Designing an antibody Fv against a DUF6894 domain-containing protein from Phyllobacterium

This site asks a binder to cover greasy side chains while accommodating the charges scattered among them. On the target, a DUF6894 domain-containing protein from Phyllobacterium, strands present phenylalanine, valine and isoleucine alongside arginine, and the neighbouring helix and loop surfaces are rich in acidic residues.

Target sequence: MPTYRFEFHEALRTCAVRGIKLDDDETATAEAVQTAEEMLLDGVVDDFDRFDWAIKIFNQSDEAHAVAVIRFSDIAVSKHRS

Starting Fv: VH: EVQLVQSGPELKKPGASVKVSCKASGYNFRYSPINWVRQAPGQGLEWMGWIIPKFGLTTYADDFKGRFVFSLDTSVSTAYLQISSLKAEDTAVYYCERWSARSNWGQGTLVTVSS VL: DIQVTQSPSSLSASVGDRVTITCITSTDIGTKLNWYQQKPGKVPKLLISGASSLHPGVPSRFSGSGSGTDFTLTISSLQPEDVATYYCLQEYDEPWTFGQGTKVEIK

Predicted complex (target, then binder):
């Protein structure tokens, strides 16, 4: 089972969560998209603008490039266009 | 509002155990890491480590590997710090902190260990 | 582990003085350094993230600068309410590391 690193970019604060076992890159990407969607819909009330936030996903067997970059601004725009 | 409410102060004897709670509200508990930070009386801040609720993953700083255990109860949006085999040098204020762009801190829990 | 050396450990200054606090890291951390303020008897609060980004609600007399290994927090005109201990924190690599703190007092 592949192991993934999720980088959470919340404005200028960044953290990485390592050792996440998921079936494949598609599953990891879907997990990150769902996470970003839930974070955008969440009742967090600090009036903080989340548009600059992102989740980057790396397969730990090949960290040269991100498997996906989930930008919160892209998800918010996509939801409004439907 | 985001709030982290910690359990009240504890007075313990050496060799006992303690479990500090940190109840989160005002955000989805699953998505933000929870840091634990120690401050001994009159001393600076020490990063103890963190727990990631979404994945149940923990990281401990070297000085906190062993007697210190982070855990969660996601059904009540609560993080826990358990310290076993308490020593006098464990006397400190223990903070939980939500890692986020805003950085939200619990009020701290004083644990006092004395014979 | 990344060492963070904060200086000075304490300082005493007059109201209106420019105050400078430094943190030096043992390795290049880019800009992944935060500054925290802890007033006496209070919980810490975030002042600056990403070396230079002022947290909402923090007075503009606070500023941060630096990248790589050398970082500075500046209070351009010290006020009585700025009496506190200031900490930097590196968030580049685990374990995350606080500086030892700088206690700021008024003469």
């Amino acid at each position: 089972m592949p192991t993934y690193r999720f980088e959470f970019h919340e404005a200028l604060r960044t953290c990485a969560v390592r050792g996440i076992k998921l079936d494949d890159d598609e599953t990891a990407t879907a997990e990150a998209v769902q996470t970003a969607e839930e974070m955008l819909l969440d009742g967090v009330v600090d009036d903080f603008d989340r548009f600059d936030w992102a989740i980057k996903i790396f397969n730990q067997s090949d960290e040269a490039h991100a498997v996906a970059v989930i930008r919160f601004s892209d998800i918010a725009v996509s939801k409004h266009r439907s | 509002e985001v709030q982290l409410v910690q359990s009240g102060p504890e007075l313990k004897k050496p060799g006992a155990s303690v479990k500090v709670s940190c109840k989160a509200s005002g955000y989805n508990f699953r998505y933000s890491p929870i840091n634990w930070v120690r401050q001994a009386p009159g001393q600076g801040l020490e990063w103890m480590g963190w727990i990631i609720p979404k994945f149940g993953l923990t990281t401990y700083a070297d000085d906190f590997k062993g007697r210190f255990v982070f855990s969660l109860d996601t059904s009540v949006s609560t993080a826990y710090l358990q310290i076993s085999s308490l020593k006098a040098e464990d006397t400190a204020v223990y903070y939980c902190e939500r890692w986020s762009a805003r950085s939200n801190w619990g009020q701290g829990t004083l644990v006092t260990v004395s014979s | 582990d990344i060492q963070v050396t904060q200086s000075p450990s304490s300082l005493s200054a007059s109201v209106g003085d420019r105050v400078t606090i430094t943190c030096i890291t043992s390795t290049d951390i880019g800009t992944k350094l935060n500054w925290y303020q802890q007033k006496p008897g209070k919980v810490p609060k975030l002042l600056i993230s990403g070396a230079s980004s002022l947290h909402p609600g923090v007075p503009s007399r606070f500023s941060g600068s630096g990248s790589g290994t050398d970082f500075t927090l500046t209070i351009s005109s010290l006020q009585p309410e700025d009496v506190a201990t200031y900490y930097c924190l590196q968030e580049y690599d685990e374990p995350w590391t606080f500086g030892q703190g700088t206690k700021v007092e008024i003469k």

All structures and outcomes here come from a structure prediction model, not from measurement, and real binding may differ. Binder residues are marked HC (heavy chain) or LC (light chain), and unmarked residues belong to the target. Numbering runs sequentially along each chain and follows no antibody scheme.

In the starting design, CDR-H1 lies against the target helix around Glu38, CDR-H2 covers Val17 and Ile20, and CDR-H3 runs along the stretch from Phe8 to Cys15. Target Arg13 forms salt bridges with HC Glu97 and LC Glu91. Each variant is compared with the parent sequence, meaning the best design up to that point.

Changing LC glycine 50 to isoleucine, in CDR-L2, leaves predicted binding about the same. The glycine only grazes Leu12, whereas isoleucine rests against it. Meanwhile HC Ala101 loses its backbone hydrogen bond to Glu10 and its packing with Glu10 and Trp53, so gain and loss may cancel. The substitution is not kept.

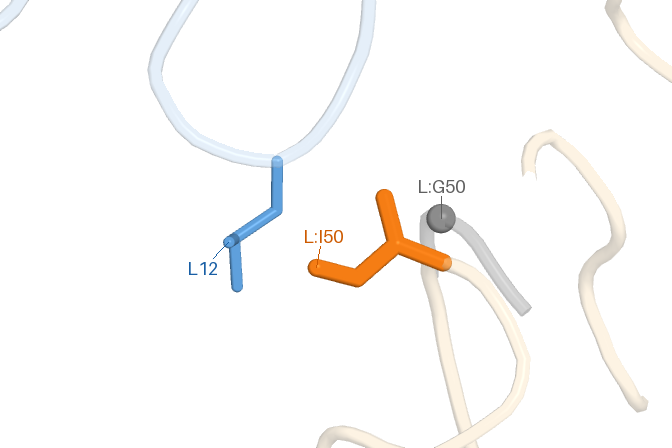
LC glycine 50 to isoleucine beside Leu12, with the old side chain in gray, the new one in orange and the target in blue. Dashes in these pictures mark polar contacts in a single prediction; the text follows the consensus of the predictions, so the two can differ.

HC isoleucine 52 to phenylalanine, in CDR-H2, is expected to enhance affinity greatly. Isoleucine reaches only Val17, while the ring spans Val17 and Phe8. Nearby, HC Phe55 also meets Phe8, and HC Leu57 settles against Val17. The larger, flat side chain probably joins these residues into a better-filled hydrophobic cluster. This variant becomes the parent sequence.

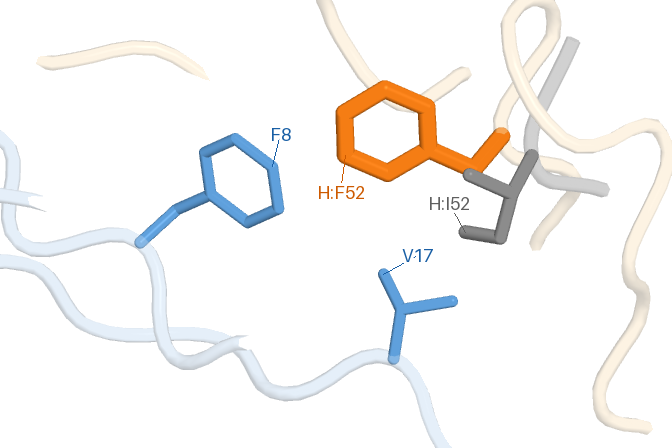
HC isoleucine 52 to phenylalanine, with target Phe8 and Val17.

In the same loop, HC phenylalanine 55 to serine scores below the parent sequence. The ring covers Phe6, Phe8, Val17 and Ile20, but serine manages only a glancing contact with Val17. A small polar group presumably leaves too much of this nonpolar patch uncovered, and the phenylalanine stays.

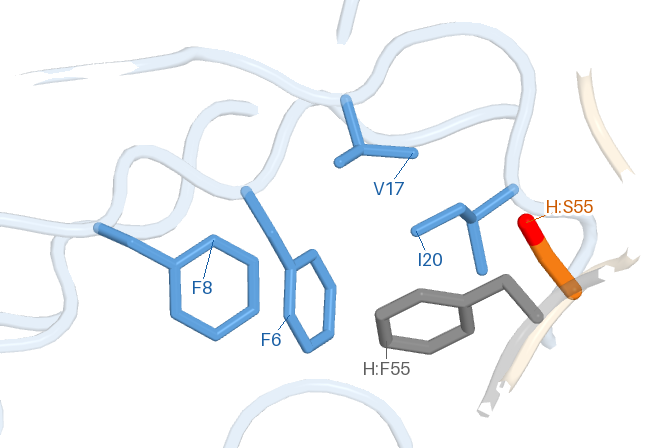
HC phenylalanine 55 to serine, with target Phe6, Phe8, Val17 and Ile20.

A variant combining HC phenylalanine 55 to glycine, HC arginine 102 to phenylalanine and LC tryptophan 96 to leucine is predicted to impair binding severely. Glycine gives up the hydrophobic patch, and the leucine in CDR-L3 loses the tryptophan's contact with Cys15. The new CDR-H3 phenylalanine does lie against Phe48, where the arginine only brushed Asp47, but this apparently cannot repay the losses. The blame cannot be divided among the substitutions, and none is kept.

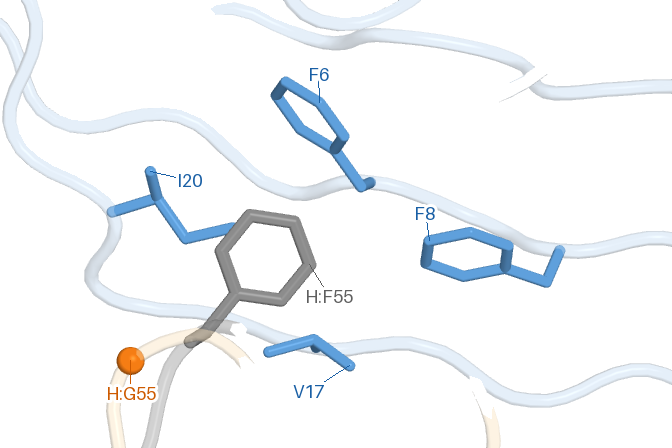
HC phenylalanine 55 to glycine, with target Phe6, Phe8, Val17 and Ile20.

Replacing HC serine 103 with leucine, in CDR-H3, is expected to reduce affinity. Either residue makes only marginal contact with Arg13, so the added bulk buys little. Elsewhere, LC Tyr36 loses its hydrogen bond to Arg13 and LC Trp96 leaves Cys15, although HC Lys54 gains a salt bridge to Glu38. Leucine may disturb the way the chains close around Arg13, and serine is retained.

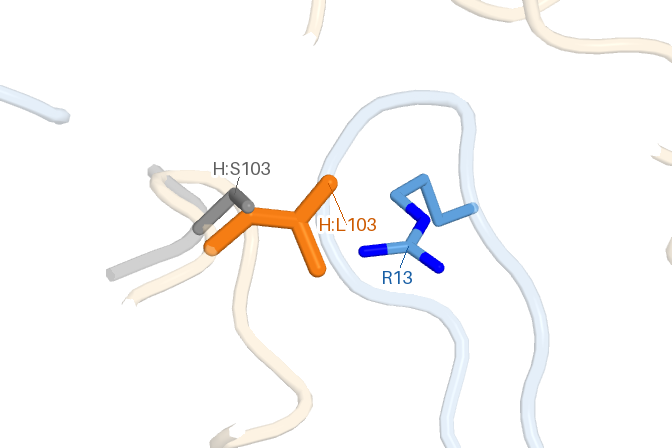
HC serine 103 to leucine, with target Arg13.

HC phenylalanine 52 to arginine scores far below the parent sequence and is dropped. Arginine still lies against Phe8 and Val17, so the contacts alone do not explain the fall. A likely cause is the cost of stripping water from a charged group in a nonpolar cluster.

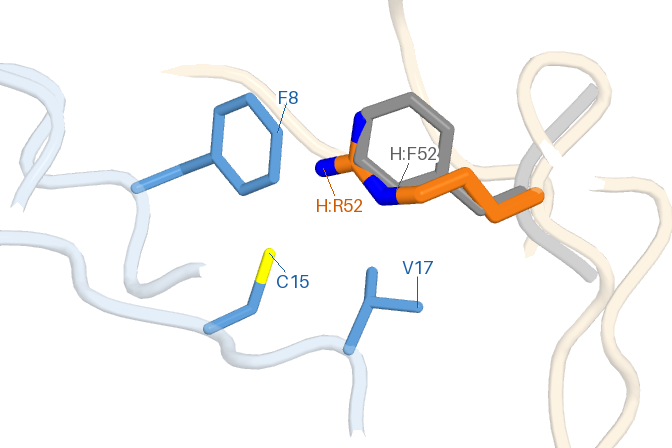
HC phenylalanine 52 to arginine, with target Phe8, Cys15 and Val17.

Together, HC phenylalanine 52 to isoleucine, HC alanine 101 to serine and LC histidine 55 to leucine are expected to reduce affinity sharply. Returning to isoleucine forfeits that position's contact with Phe8. The serine in CDR-H3 holds on to Glu10 but loses Trp53, and neither residue at LC 55 engages the target consistently. Given the earlier result at HC 52, the reversion probably accounts for much of the drop. The parent sequence stands.

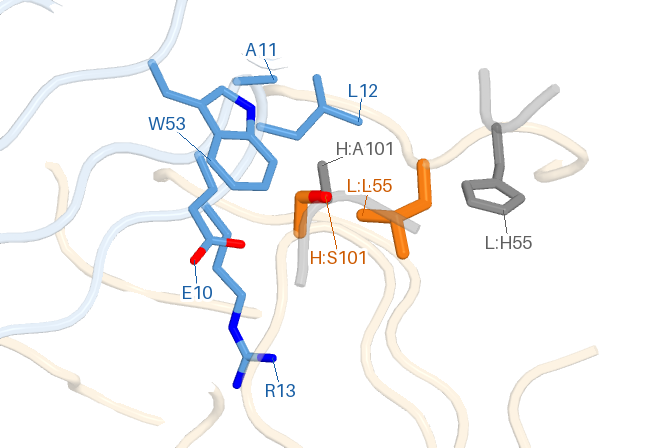
HC alanine 101 to serine and LC histidine 55 to leucine, with target Glu10, Leu12, Arg13 and Trp53.

HC tryptophan 99 to isoleucine, in CDR-H3, is predicted to impair binding greatly. The indole lies along Glu10, Arg13, Thr14 and Cys15, and isoleucine keeps only Cys15. LC Trp96 also loses its contact with Cys15. A compact branched side chain seems unable to replace a broad ring across this strand, so tryptophan remains.

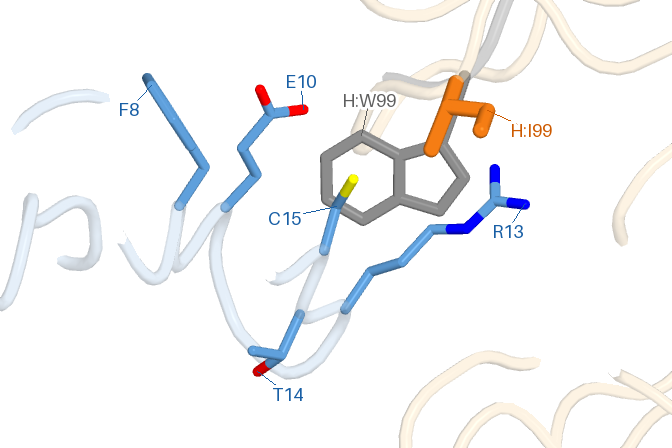
HC tryptophan 99 to isoleucine, with target Phe8, Glu10, Arg13, Thr14 and Cys15.

A variant combining HC proline 33 to isoleucine, HC arginine 102 to glutamate and LC serine 53 to glycine is predicted to improve binding. In CDR-H1, proline hardly reaches Cys15, whereas isoleucine fits against both Cys15 and Val17. The glutamate gains contact with Phe48 but sits near the like-charged Asp46, and LC 53 skims Leu12 before and after. HC Asn28 gains a hydrogen bond to Glu38 and HC Val2 meets Val44, while HC Phe55 leaves Phe8 and Val17. Fuller packing at HC 33 is a plausible explanation, though no variant isolates it. All three substitutions pass into the new parent sequence.

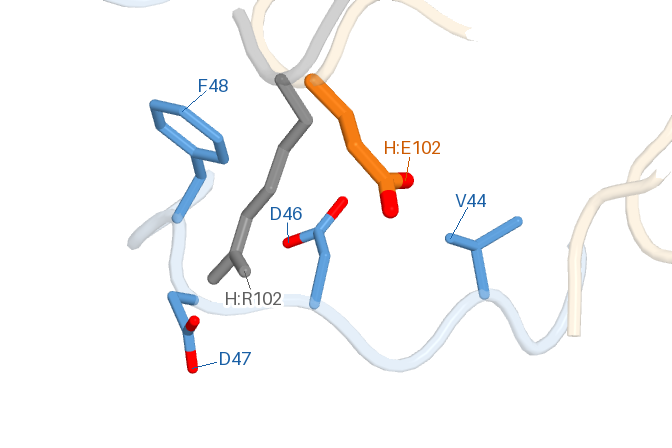
HC arginine 102 to glutamate, with target Val44, Asp46, Asp47 and Phe48.

HC tyrosine 27 to glutamate, in CDR-H1, scores below this parent sequence. Tyrosine lightly touches Asp42 and Val44. Glutamate forms a salt bridge with Arg50 but also presses against the negative Asp42, and HC Asn28 loses its hydrogen bond to Glu38. Repulsion and desolvation may outweigh the new ion pair, and the substitution is set aside.

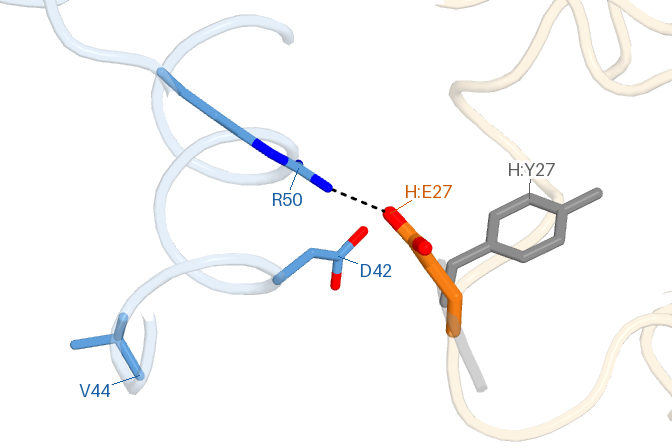
HC tyrosine 27 to glutamate, with target Asp42, Val44 and Arg50.

With HC tyrosine 31 to glycine, HC phenylalanine 52 to tyrosine and LC glutamate 94 to leucine, expected affinity is essentially unchanged. Glycine surrenders the packing against Thr35 and Glu38, while HC Asn28 makes new contacts with Glu38 and Asp42 that may compensate. HC Tyr52 preserves the ring's contacts with Phe8 and Val17, and LC 94 loses only a faint contact with Ala16. Either ring seems acceptable at HC 52, at least in this combination. The parent sequence is kept.

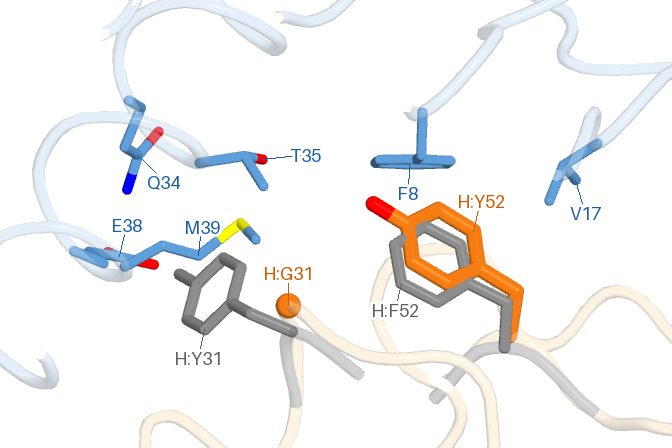
HC phenylalanine 52 to tyrosine and HC tyrosine 31 to glycine, with target Phe8, Val17, Thr35, Glu38 and Met39.

HC tryptophan 99 to tyrosine is expected to reduce affinity. Tyrosine retains Arg13 and Cys15 and hydrogen bonds to the backbone of Thr14, but it misses Phe8 and Glu10, both of which tryptophan reaches in this parent sequence. As with isoleucine, the shortfall appears to be in surface covered, and the substitution is not adopted.

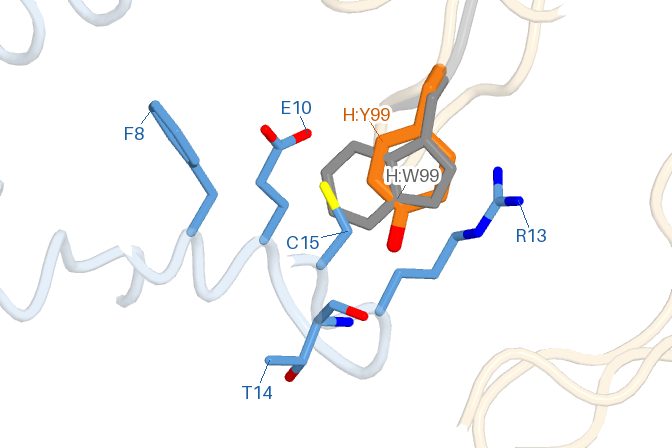
HC tryptophan 99 to tyrosine, with target Phe8, Glu10, Arg13, Thr14 and Cys15.

Switching LC lysine 32 to aspartate, in CDR-L1, is predicted to impair binding. Lysine just reaches Thr14, and aspartate has no lasting contact. Farther away, HC Val2 loses Val44 and LC Pro56 loses Asp47. The small local change explains little, although extra negative charge might be unwelcome near an acidic site. Lysine stays.

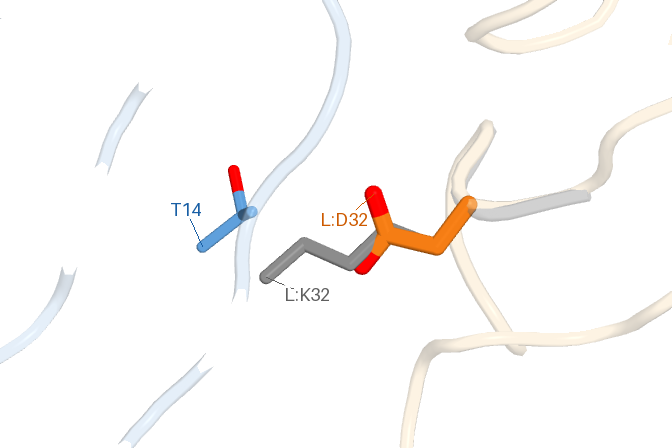
LC lysine 32 to aspartate, with target Thr14.

The combination of HC tyrosine 31 to serine, HC serine 100 to tryptophan and LC serine 49 to valine scores below the parent sequence. HC Ser31 trades packing on the helix for a hydrogen bond to Glu38. The CDR-H3 tryptophan keeps the backbone hydrogen bond to Arg13 and adds contact with Phe8, Glu10, Met39 and Trp53, while the framework valine sits more firmly against Arg13. However, the salt bridge from HC Glu97 to Arg13 disappears. Crowding that arginine while removing a countercharge may cost more than the new packing returns, though no single substitution can be blamed. None is carried forward.

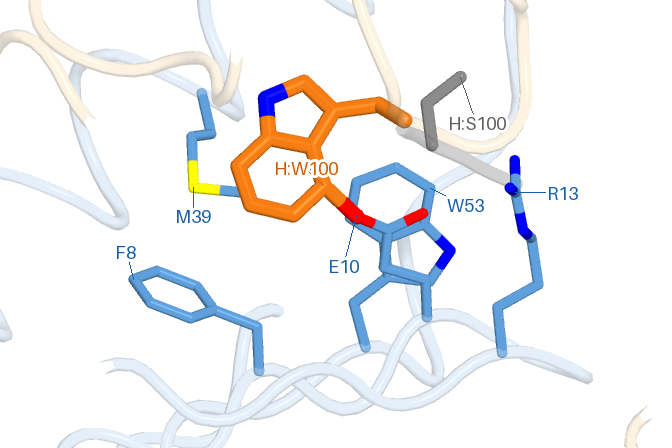
HC serine 100 to tryptophan, with target Phe8, Glu10, Arg13, Met39 and Trp53.

LC glycine 50 to leucine is expected to reduce affinity. Like isoleucine earlier, leucine makes firm contact with Leu12, and again the heavy chain loses contacts: here HC Ile33 and HC Trp50 both come away from Cys15. Bulk at this position may shift how the Fv sits, so glycine is retained.

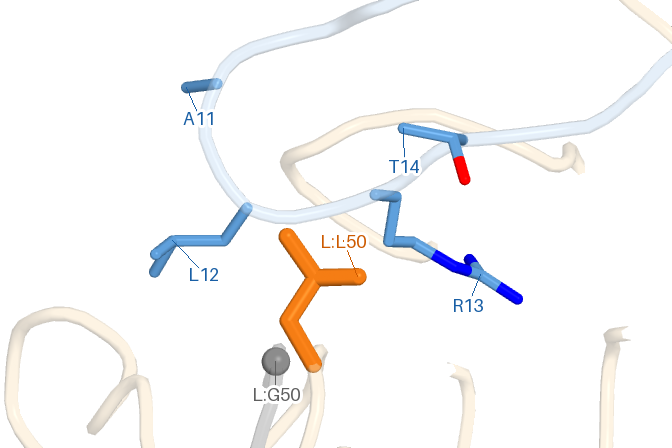
LC glycine 50 to leucine, with target Ala11, Leu12, Arg13 and Thr14.

On its own, HC alanine 101 to serine is predicted to impair binding. Alanine nestles among Glu10, Phe48 and Trp53 and makes a backbone hydrogen bond to Glu10. Serine keeps only the packing with Glu10. Both variants carrying this serine lose its contact with Trp53, which suggests that a methyl group suits the aromatic corner better than a hydroxyl. Alanine stays.

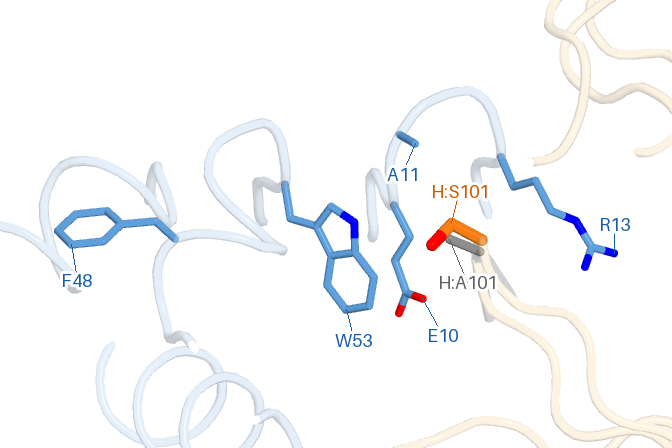
HC alanine 101 to serine, with target Glu10, Phe48 and Trp53.

The best design overall carries HC proline 33 to isoleucine, HC isoleucine 52 to phenylalanine, HC arginine 102 to glutamate and LC serine 53 to glycine. It scores far above the starting Fv, and its interface is modelled with confidence.

Final Fv: VH: EVQLVQSGPELKKPGASVKVSCKASGYNFRYSIINWVRQAPGQGLEWMGWIFPKFGLTTYADDFKGRFVFSLDTSVSTAYLQISSLKAEDTAVYYCERWSAESNWGQGTLVTVSS VL: DIQVTQSPSSLSASVGDRVTITCITSTDIGTKLNWYQQKPGKVPKLLISGASGLHPGVPSRFSGSGSGTDFTLTISSLQPEDVATYYCLQEYDEPWTFGQGTKVEIK

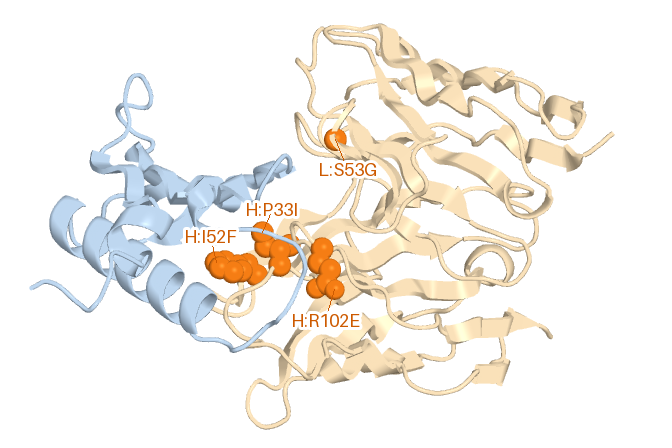
The whole final complex, with the target in pale blue, the binder in pale orange and side chains that differ from the start as orange spheres.

Against this target, the predictions favor broad aromatic coverage of the strands: phenylalanine, or possibly tyrosine, at HC 52 over Phe8 and Val17, phenylalanine at HC 55 over Phe6 and Ile20, and tryptophan at HC 99 along Phe8 to Cys15. They also favor a small nonpolar alanine at HC 101 beside Phe48 and Trp53. Isoleucine at HC 33 fits the hydrophobic pattern, although its support comes only from a combined variant. Arg13 appears best served by keeping its polar partners, HC Glu97, LC Glu91 and LC Tyr36.

The predictions argue against arginine at HC 52, smaller side chains at HC 55 and HC 99, and new acidic residues at HC 27 or LC 32. Added bulk at LC 50, at HC 103 or, in the combination tried, at HC 100 brings no expected gain. They favor keeping the hydrophobic cluster and the Arg13 network intact over adding contacts at their expense.